Q: The target is an ISAzo13 family transposase from Actinomycetes, possibly just one domain of it: MAIGADVESSLRAKFEAVLPHLDERSARLVLAGEARALGHGGIAAVARASGASRSRVQQGVAELDSGEKPLGRVRRTGGGRKPGR

The starting minibinder is: HETWREALIRVMGRRRFEAFMRRLAEDPSIEEQFERAMESIMRSMRETGDRAEAERKLRAIVDAFRTQRRALAVAAGGSAEEEAAEEAEEEQ

The predicted pose of the binder on its target:
Amino acid sequence: MAIGADVESSLRAKFEAVLPHLDERSARLVLAGEARALGHGGIAAVARASGASRSRVQQGVAELDSGEKPLGRVRRTGGGRKPGR
Amino acid sequence: HETWREALIRVMGRRRFEAFMRRLAEDPSIEEQFERAMESIMRSMRETGDRAEAERKLRAIVDAFRTQRRALAVAAGGSAEEEAAEEAEEEQ
């Protein structure tokens, strides 16, 4: 099921109101939450609506999948290394 | 002059506001970010005088933080149904 232009327009209006006020981690998690709520095609739709790169949205989704809560102390925005290897 | 708390209470009601803030306070870093966003919106409203725009943004911020909270709860093994039920109560 393709995500419609009406949904994307509503997301754009929301993101324009919200994103200027968030730090990077919170922004990624908001973008990821919206992408997950849309299901299939949600990452692409959120990227289009927000102007964020698909990679930035995917990073937020990966953070959700890791099960970690957003903490201000996380410093791994581009150089993460998996422990135990 | 009106604080963001007073404005949000007017928009969503005291009971809903208190329930939302109680859940928000479970993560202080998220609460701090939310408060900064609210203060920024109120500053903009004082500059422009556009109250309808400010109220739209306040609602959008609350909705965005609910979406974030729901996503975090599901990722931590929580129930999307349980979180949605709490959001519905907050909307009543």

A: Every structure and every change in binding described here is computed, not measured.

Q: Trial 1 is A37→V, in the binder's third helix, where the alanine rests against target H21. Does predicted binding rise?

A: No, it falls steeply, and the complex can no longer be modelled with confidence. Valine branches close to the backbone and may be too bulky for a spot that fits a methyl group.

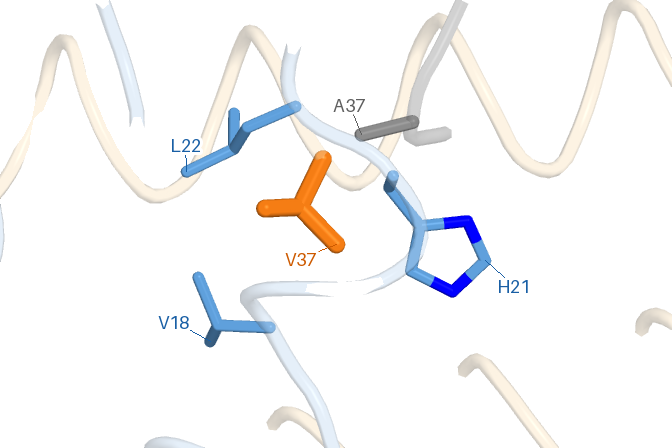
A37→V near target V18, H21 and L22, with the old side chain gray, the new one orange and target residues blue. The close-ups each come from a single predicted structure, whose polar contacts are dashed; the text counts only contacts that most of the models share.

Q: Trial 2 is I61→K, in the fourth helix, where the isoleucine touches target V18. How does it rate?

A: Very harmful, most likely. No reliable binding arrangement emerges. Lysine probably forces a charge into a hydrophobic contact, with little to repay the loss of its surrounding water.

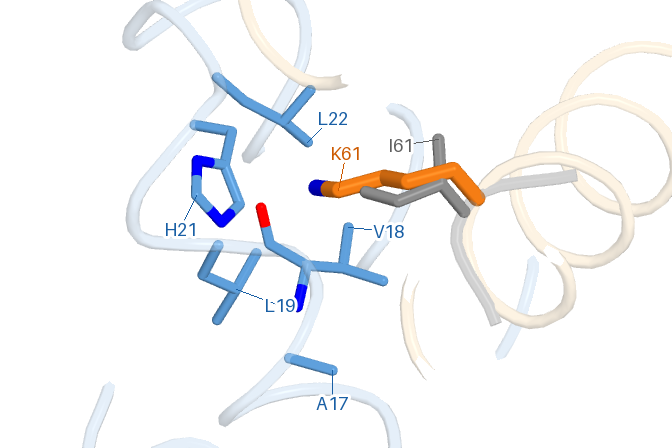
I61→K, laid onto the parent's pose, near target A17, V18, L19, H21 and L22.

Q: Trial 3 returns to the alanine beside target H21. What is A37→Q likely to do to binding?

A: Likely diminish it greatly, leaving the binder's placement uncertain. Glutamine could in principle hydrogen-bond to a histidine, but there may be no room for it.

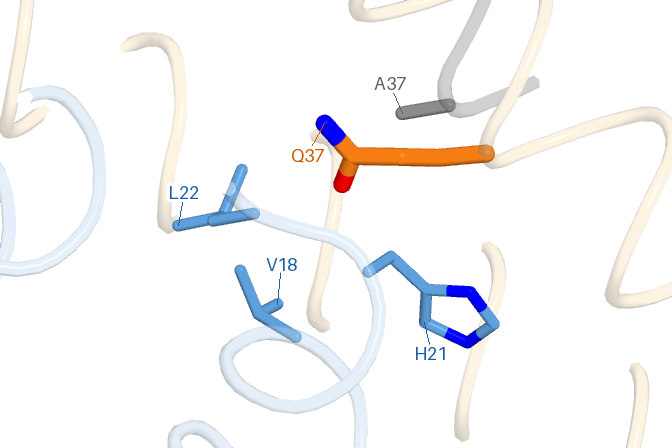
A37→Q near target V18, H21 and L22.

Q: Trial 4 is S29→R, at a third-helix serine with no lasting target contact. Is it true that this would impair recognition?

A: Not true; predicted recognition improves, and this design becomes the parent. The arginine lies against target R25 despite their shared charge, perhaps because flat guanidinium groups can stack. The binder also shifts: its Q33 meets target S26, its K57 hydrogen-bonds to H21 and its A64 reaches V30, while Q33 gives up a hydrogen bond to the D23 backbone. The gain may be spread over these changes.

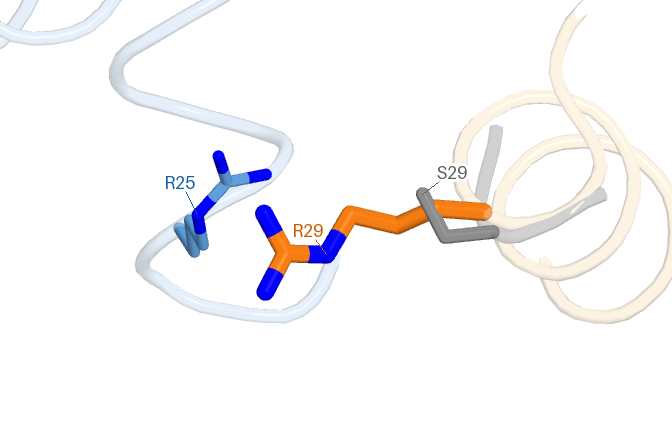
S29→R beside target R25, with the old binder laid onto the new pose.

Q: Trial 5 is A37→N, again at the alanine that starts out against target H21. Does predicted binding rise?

A: No, it drops sharply, with no dependable model of the complex. Both polar and nonpolar replacements fare badly here, which points to size as the problem.

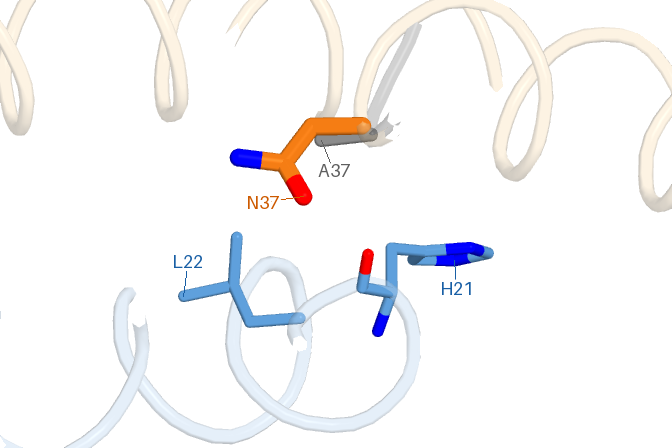
A37→N, laid onto the parent's pose, near target H21 and L22.

Q: Trial 6 is A60→N, in the fourth helix, where the alanine only grazes target K14, A17 and V18. How does it rate?

A: Strongly harmful, most likely. Asparagine reaches K14, but the binder moves. Among other rearrangements, its S40 loses a hydrogen bond to target H21, and its Q33 trades S26 for L22 and D23. A short polar amide probably suits this largely hydrocarbon patch poorly.

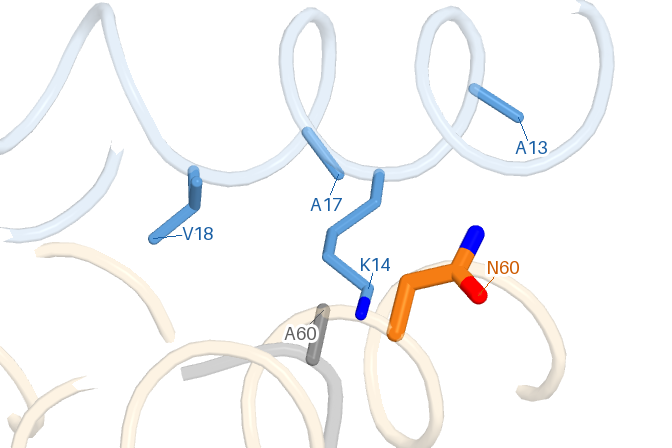
A60→N near target A13, K14, A17 and V18.

Q: Trial 7 is A71→L, farther along that helix, where the alanine meets target L64. What is it likely to do?

A: Likely weaken binding severely, and no convincing complex is predicted. Leucine against leucine sounds attractive, but the helices may already sit too close to admit it.

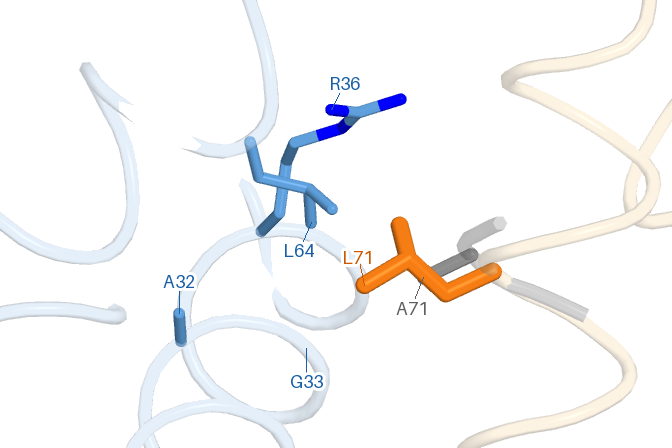
A71→L near target A32, G33, R36 and L64.

Q: Trial 8 is R29→K, replacing the arginine that lies along target R25. Would recognition be impaired?

A: Yes, it is predicted to suffer, so arginine stays. Lysine keeps a positive charge near R25 but loses the close contact. That fits the idea that arginine's flat end offsets the repulsion in a way lysine's cannot.

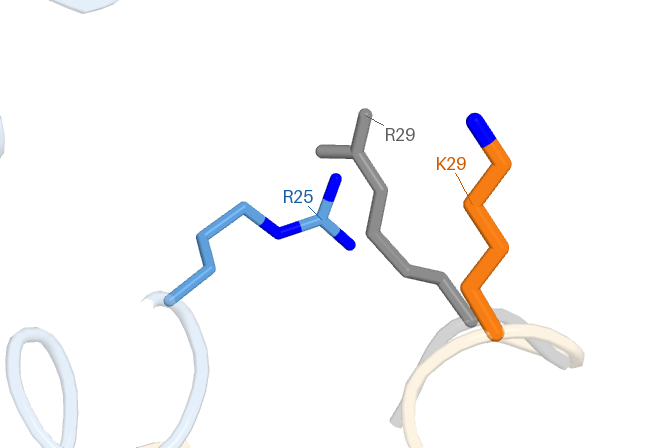
R29→K beside target R25.

Q: Trial 9 is F65→M, in the fourth helix, where the ring presses on target L22. Does predicted binding rise?

A: No, it falls a long way. Methionine only brushes L22, and the binder shifts, making a couple of new contacts but parting its S40 from target H21. Being hydrophobic seems insufficient here; the ring's breadth and rigidity probably matter.

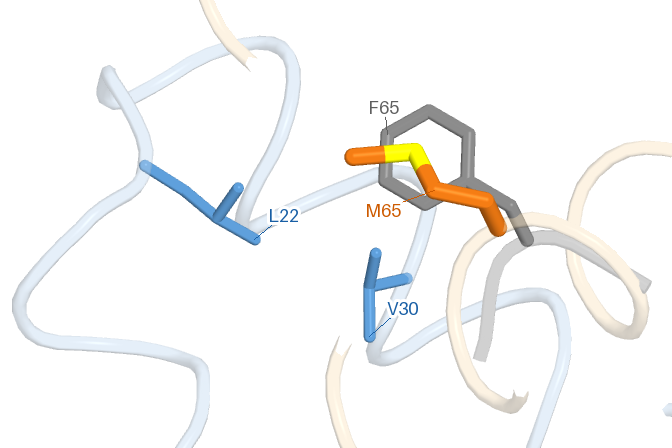
F65→M near target L22 and V30.

Q: Trial 10 is A60→F, at the alanine that skims target K14, A17 and V18. How does it rate?

A: Beneficial, most likely, and it joins R29 in the parent. The ring covers A13, A17 and K14, presumably burying nonpolar surface that alanine leaves open. As the binder shifts, its T67 gains contact with target V30 and a hydrogen bond to E34, and its Q33 leaves S26 to bond with the D23 backbone. Binder S40 loses H21 here too, so that contact looks dispensable.

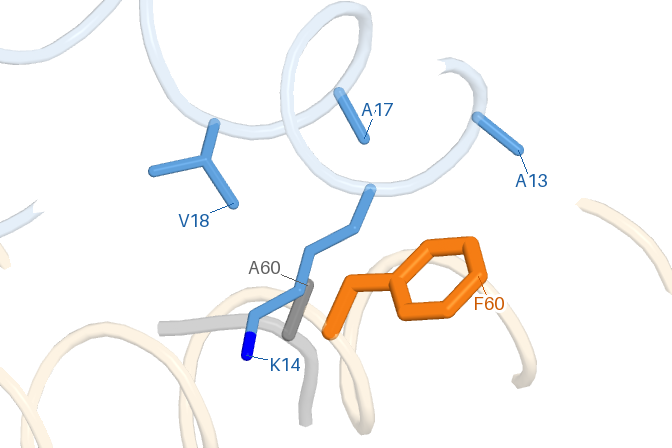
A60→F near target A13, K14, A17 and V18.

Q: Trial 11 is D27→Y, in the loop before the third helix, where the aspartate has no regular partner on the target. What is it likely to do?

A: Likely enhance binding, and the swap is carried forward. Tyrosine lies across target loop residues E68, K69 and P70. The pose adjusts, with binder E26 forming a backbone-to-backbone hydrogen bond to target L71 and binder P28 touching the same leucine. Some contacts go, including binder A37 with H21 and A64 with V18. The ring probably extends the interface onto this loop, and removing a negative charge near E68 may also help.

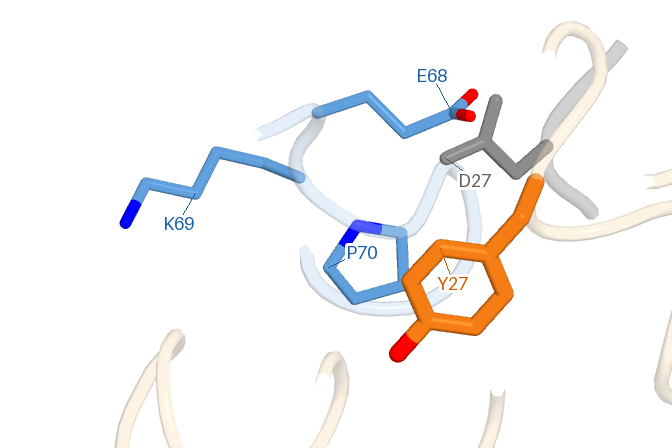
D27→Y near target E68, K69 and P70, with the old binder laid onto the new pose.

Q: Trial 12 is R69→M, at a fourth-helix arginine that keeps no hold on the target. Would recognition be impaired?

A: No, predicted recognition stays about steady, and the parent is unchanged. Methionine finds no partner either. Binder E26 picks up target P70 and binder L72 picks up G67, without evident benefit.

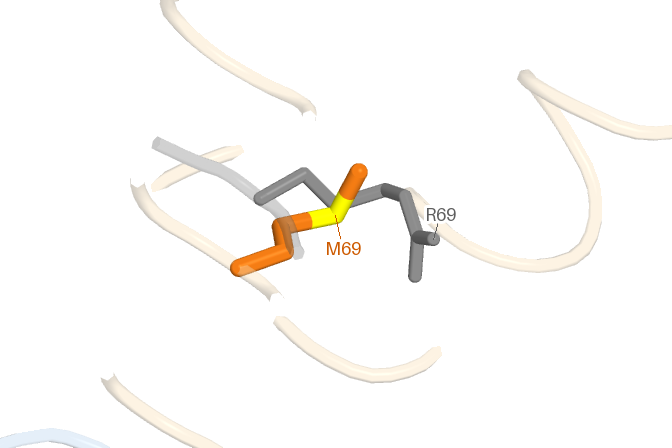
R69→M, with no target residue close enough to show.

Q: Trial 13 is M45→Y, at a third-helix methionine that makes no consistent target contact. Does predicted binding rise?

A: No, it stays essentially flat, so methionine remains. The tyrosine also misses the target, and an aromatic ring presumably adds little without a surface to cover.

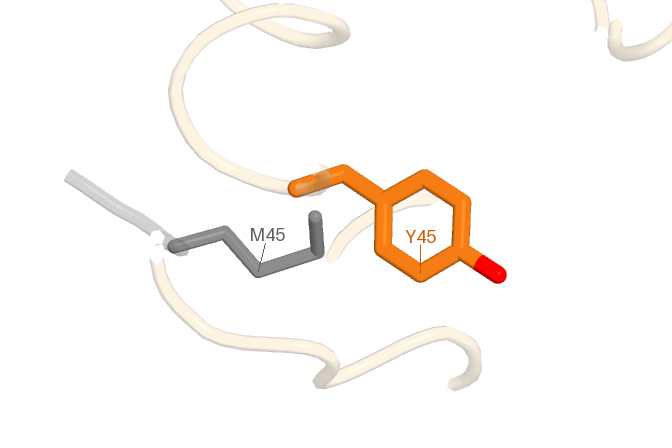
M45→Y, with no target residue near enough to draw.

Q: Trial 14 is F60→W, replacing the ring that covers target A13, K14 and A17. How does it rate?

A: Harmful, most likely. Tryptophan keeps K14 and A17 but loses A13, and a new hydrogen bond from binder Q33 to target S26 does not make up the difference. The larger ring may fit this patch less snugly.

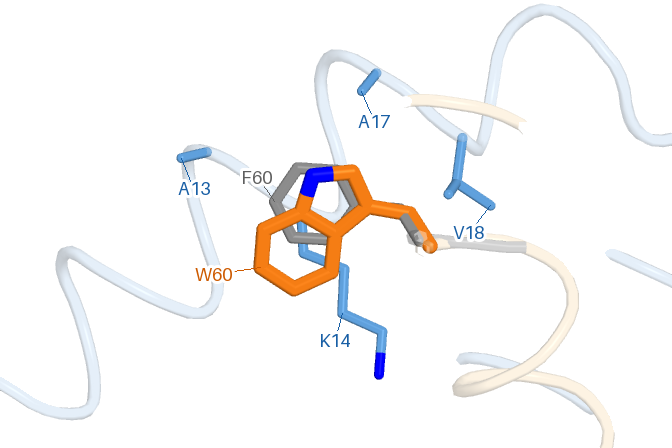
F60→W near target A13, K14, A17 and V18.

Q: Trial 15 takes the same phenylalanine, over target A13, K14 and A17. What is F60→M likely to do?

A: Likely next to nothing, and phenylalanine stays. Methionine holds A13 and K14, though not A17. This position seems to need a fairly large nonpolar side chain that reaches A13, aromatic or otherwise.

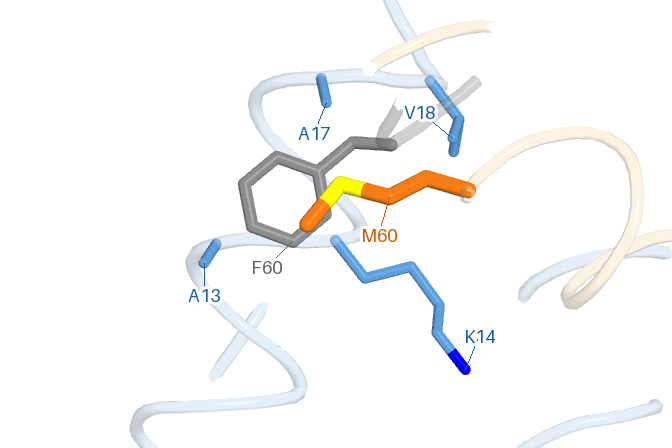
F60→M near target A13, K14, A17 and V18.

Q: Trial 16 is Q33→M, in the third helix, where the glutamine sits against target S26. Would recognition be impaired?

A: No, it is predicted to hold roughly level, and the swap is not kept. Methionine touches R25, S26 and L29, while binder L72 gains target G67. The contacts alone do not explain why this wider reach brings no gain.

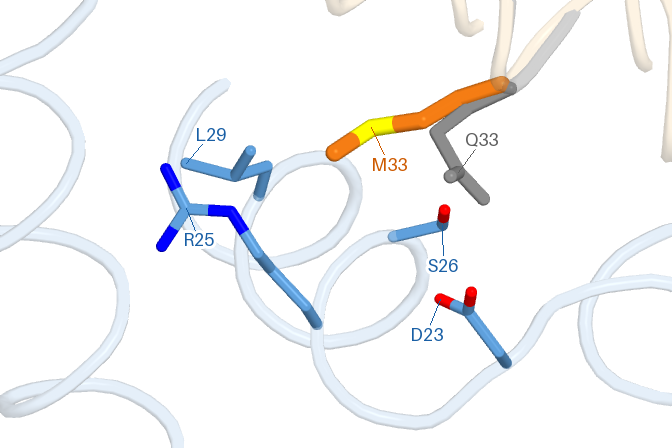
Q33→M near target D23, R25, S26 and L29.

Q: Trial 17 is F65→S, at the ring resting on target L22. Does predicted binding rise?

A: No, it falls heavily. Serine makes no sustained target contact, and binder K57 stops pressing against H21. Binder Q33 moves onto L22 and Q68 onto V30, but these apparently cannot replace the ring. As with methionine, leaving L22 poorly covered is the probable cost.

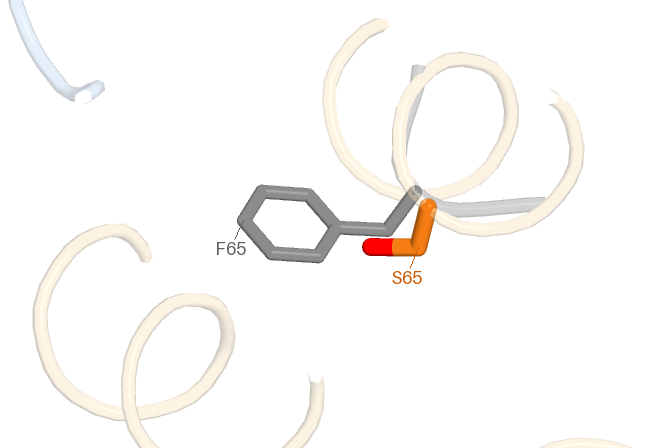
F65→S, with the old binder laid onto the new pose and no target residue close enough to show.

Q: Which design is best overall?

A: The one carrying D27→Y + S29→R + A60→F. Its interface is modelled confidently, and it is predicted to bind far better than the start: HETWREALIRVMGRRRFEAFMRRLAEYPRIEEQFERAMESIMRSMRETGDRAEAERKLRFIVDAFRTQRRALAVAAGGSAEEEAAEEAEEEQ

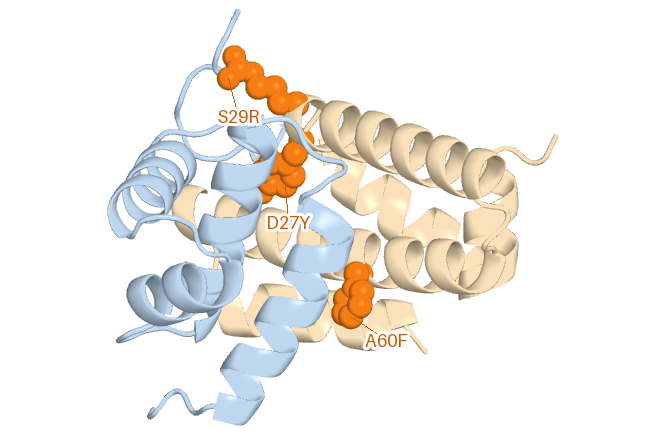
The final complex, with the target pale blue, the binder pale orange and side chains that differ from the start as orange spheres.

Q: What does this target want from a binder?

A: The predictions favor a nonpolar core on the binder's fourth helix: phenylalanine or methionine at 60 over target A13 and K14, isoleucine at 61 against V18, and phenylalanine at 65 against L22. Around it, binder K57 and S40 hydrogen-bond to target H21 in the final model, and binder D63 forms a salt bridge with K14, though no trial tests these positions.

At the edge, they favor tyrosine at binder position 27, lying on the target's E68 to P70 loop, and arginine at 29, near R25 and touching E68. Positions 37 and 71 do best as alanine, while 33, 45 and 69 tolerate the swaps tried without gaining from them.

They argue against extra bulk at 37 or 71, lysine at 29 or 61, asparagine or tryptophan at 60, and giving up the ring at 65. Larger side chains appear to help only where there is both room for them and target surface to cover.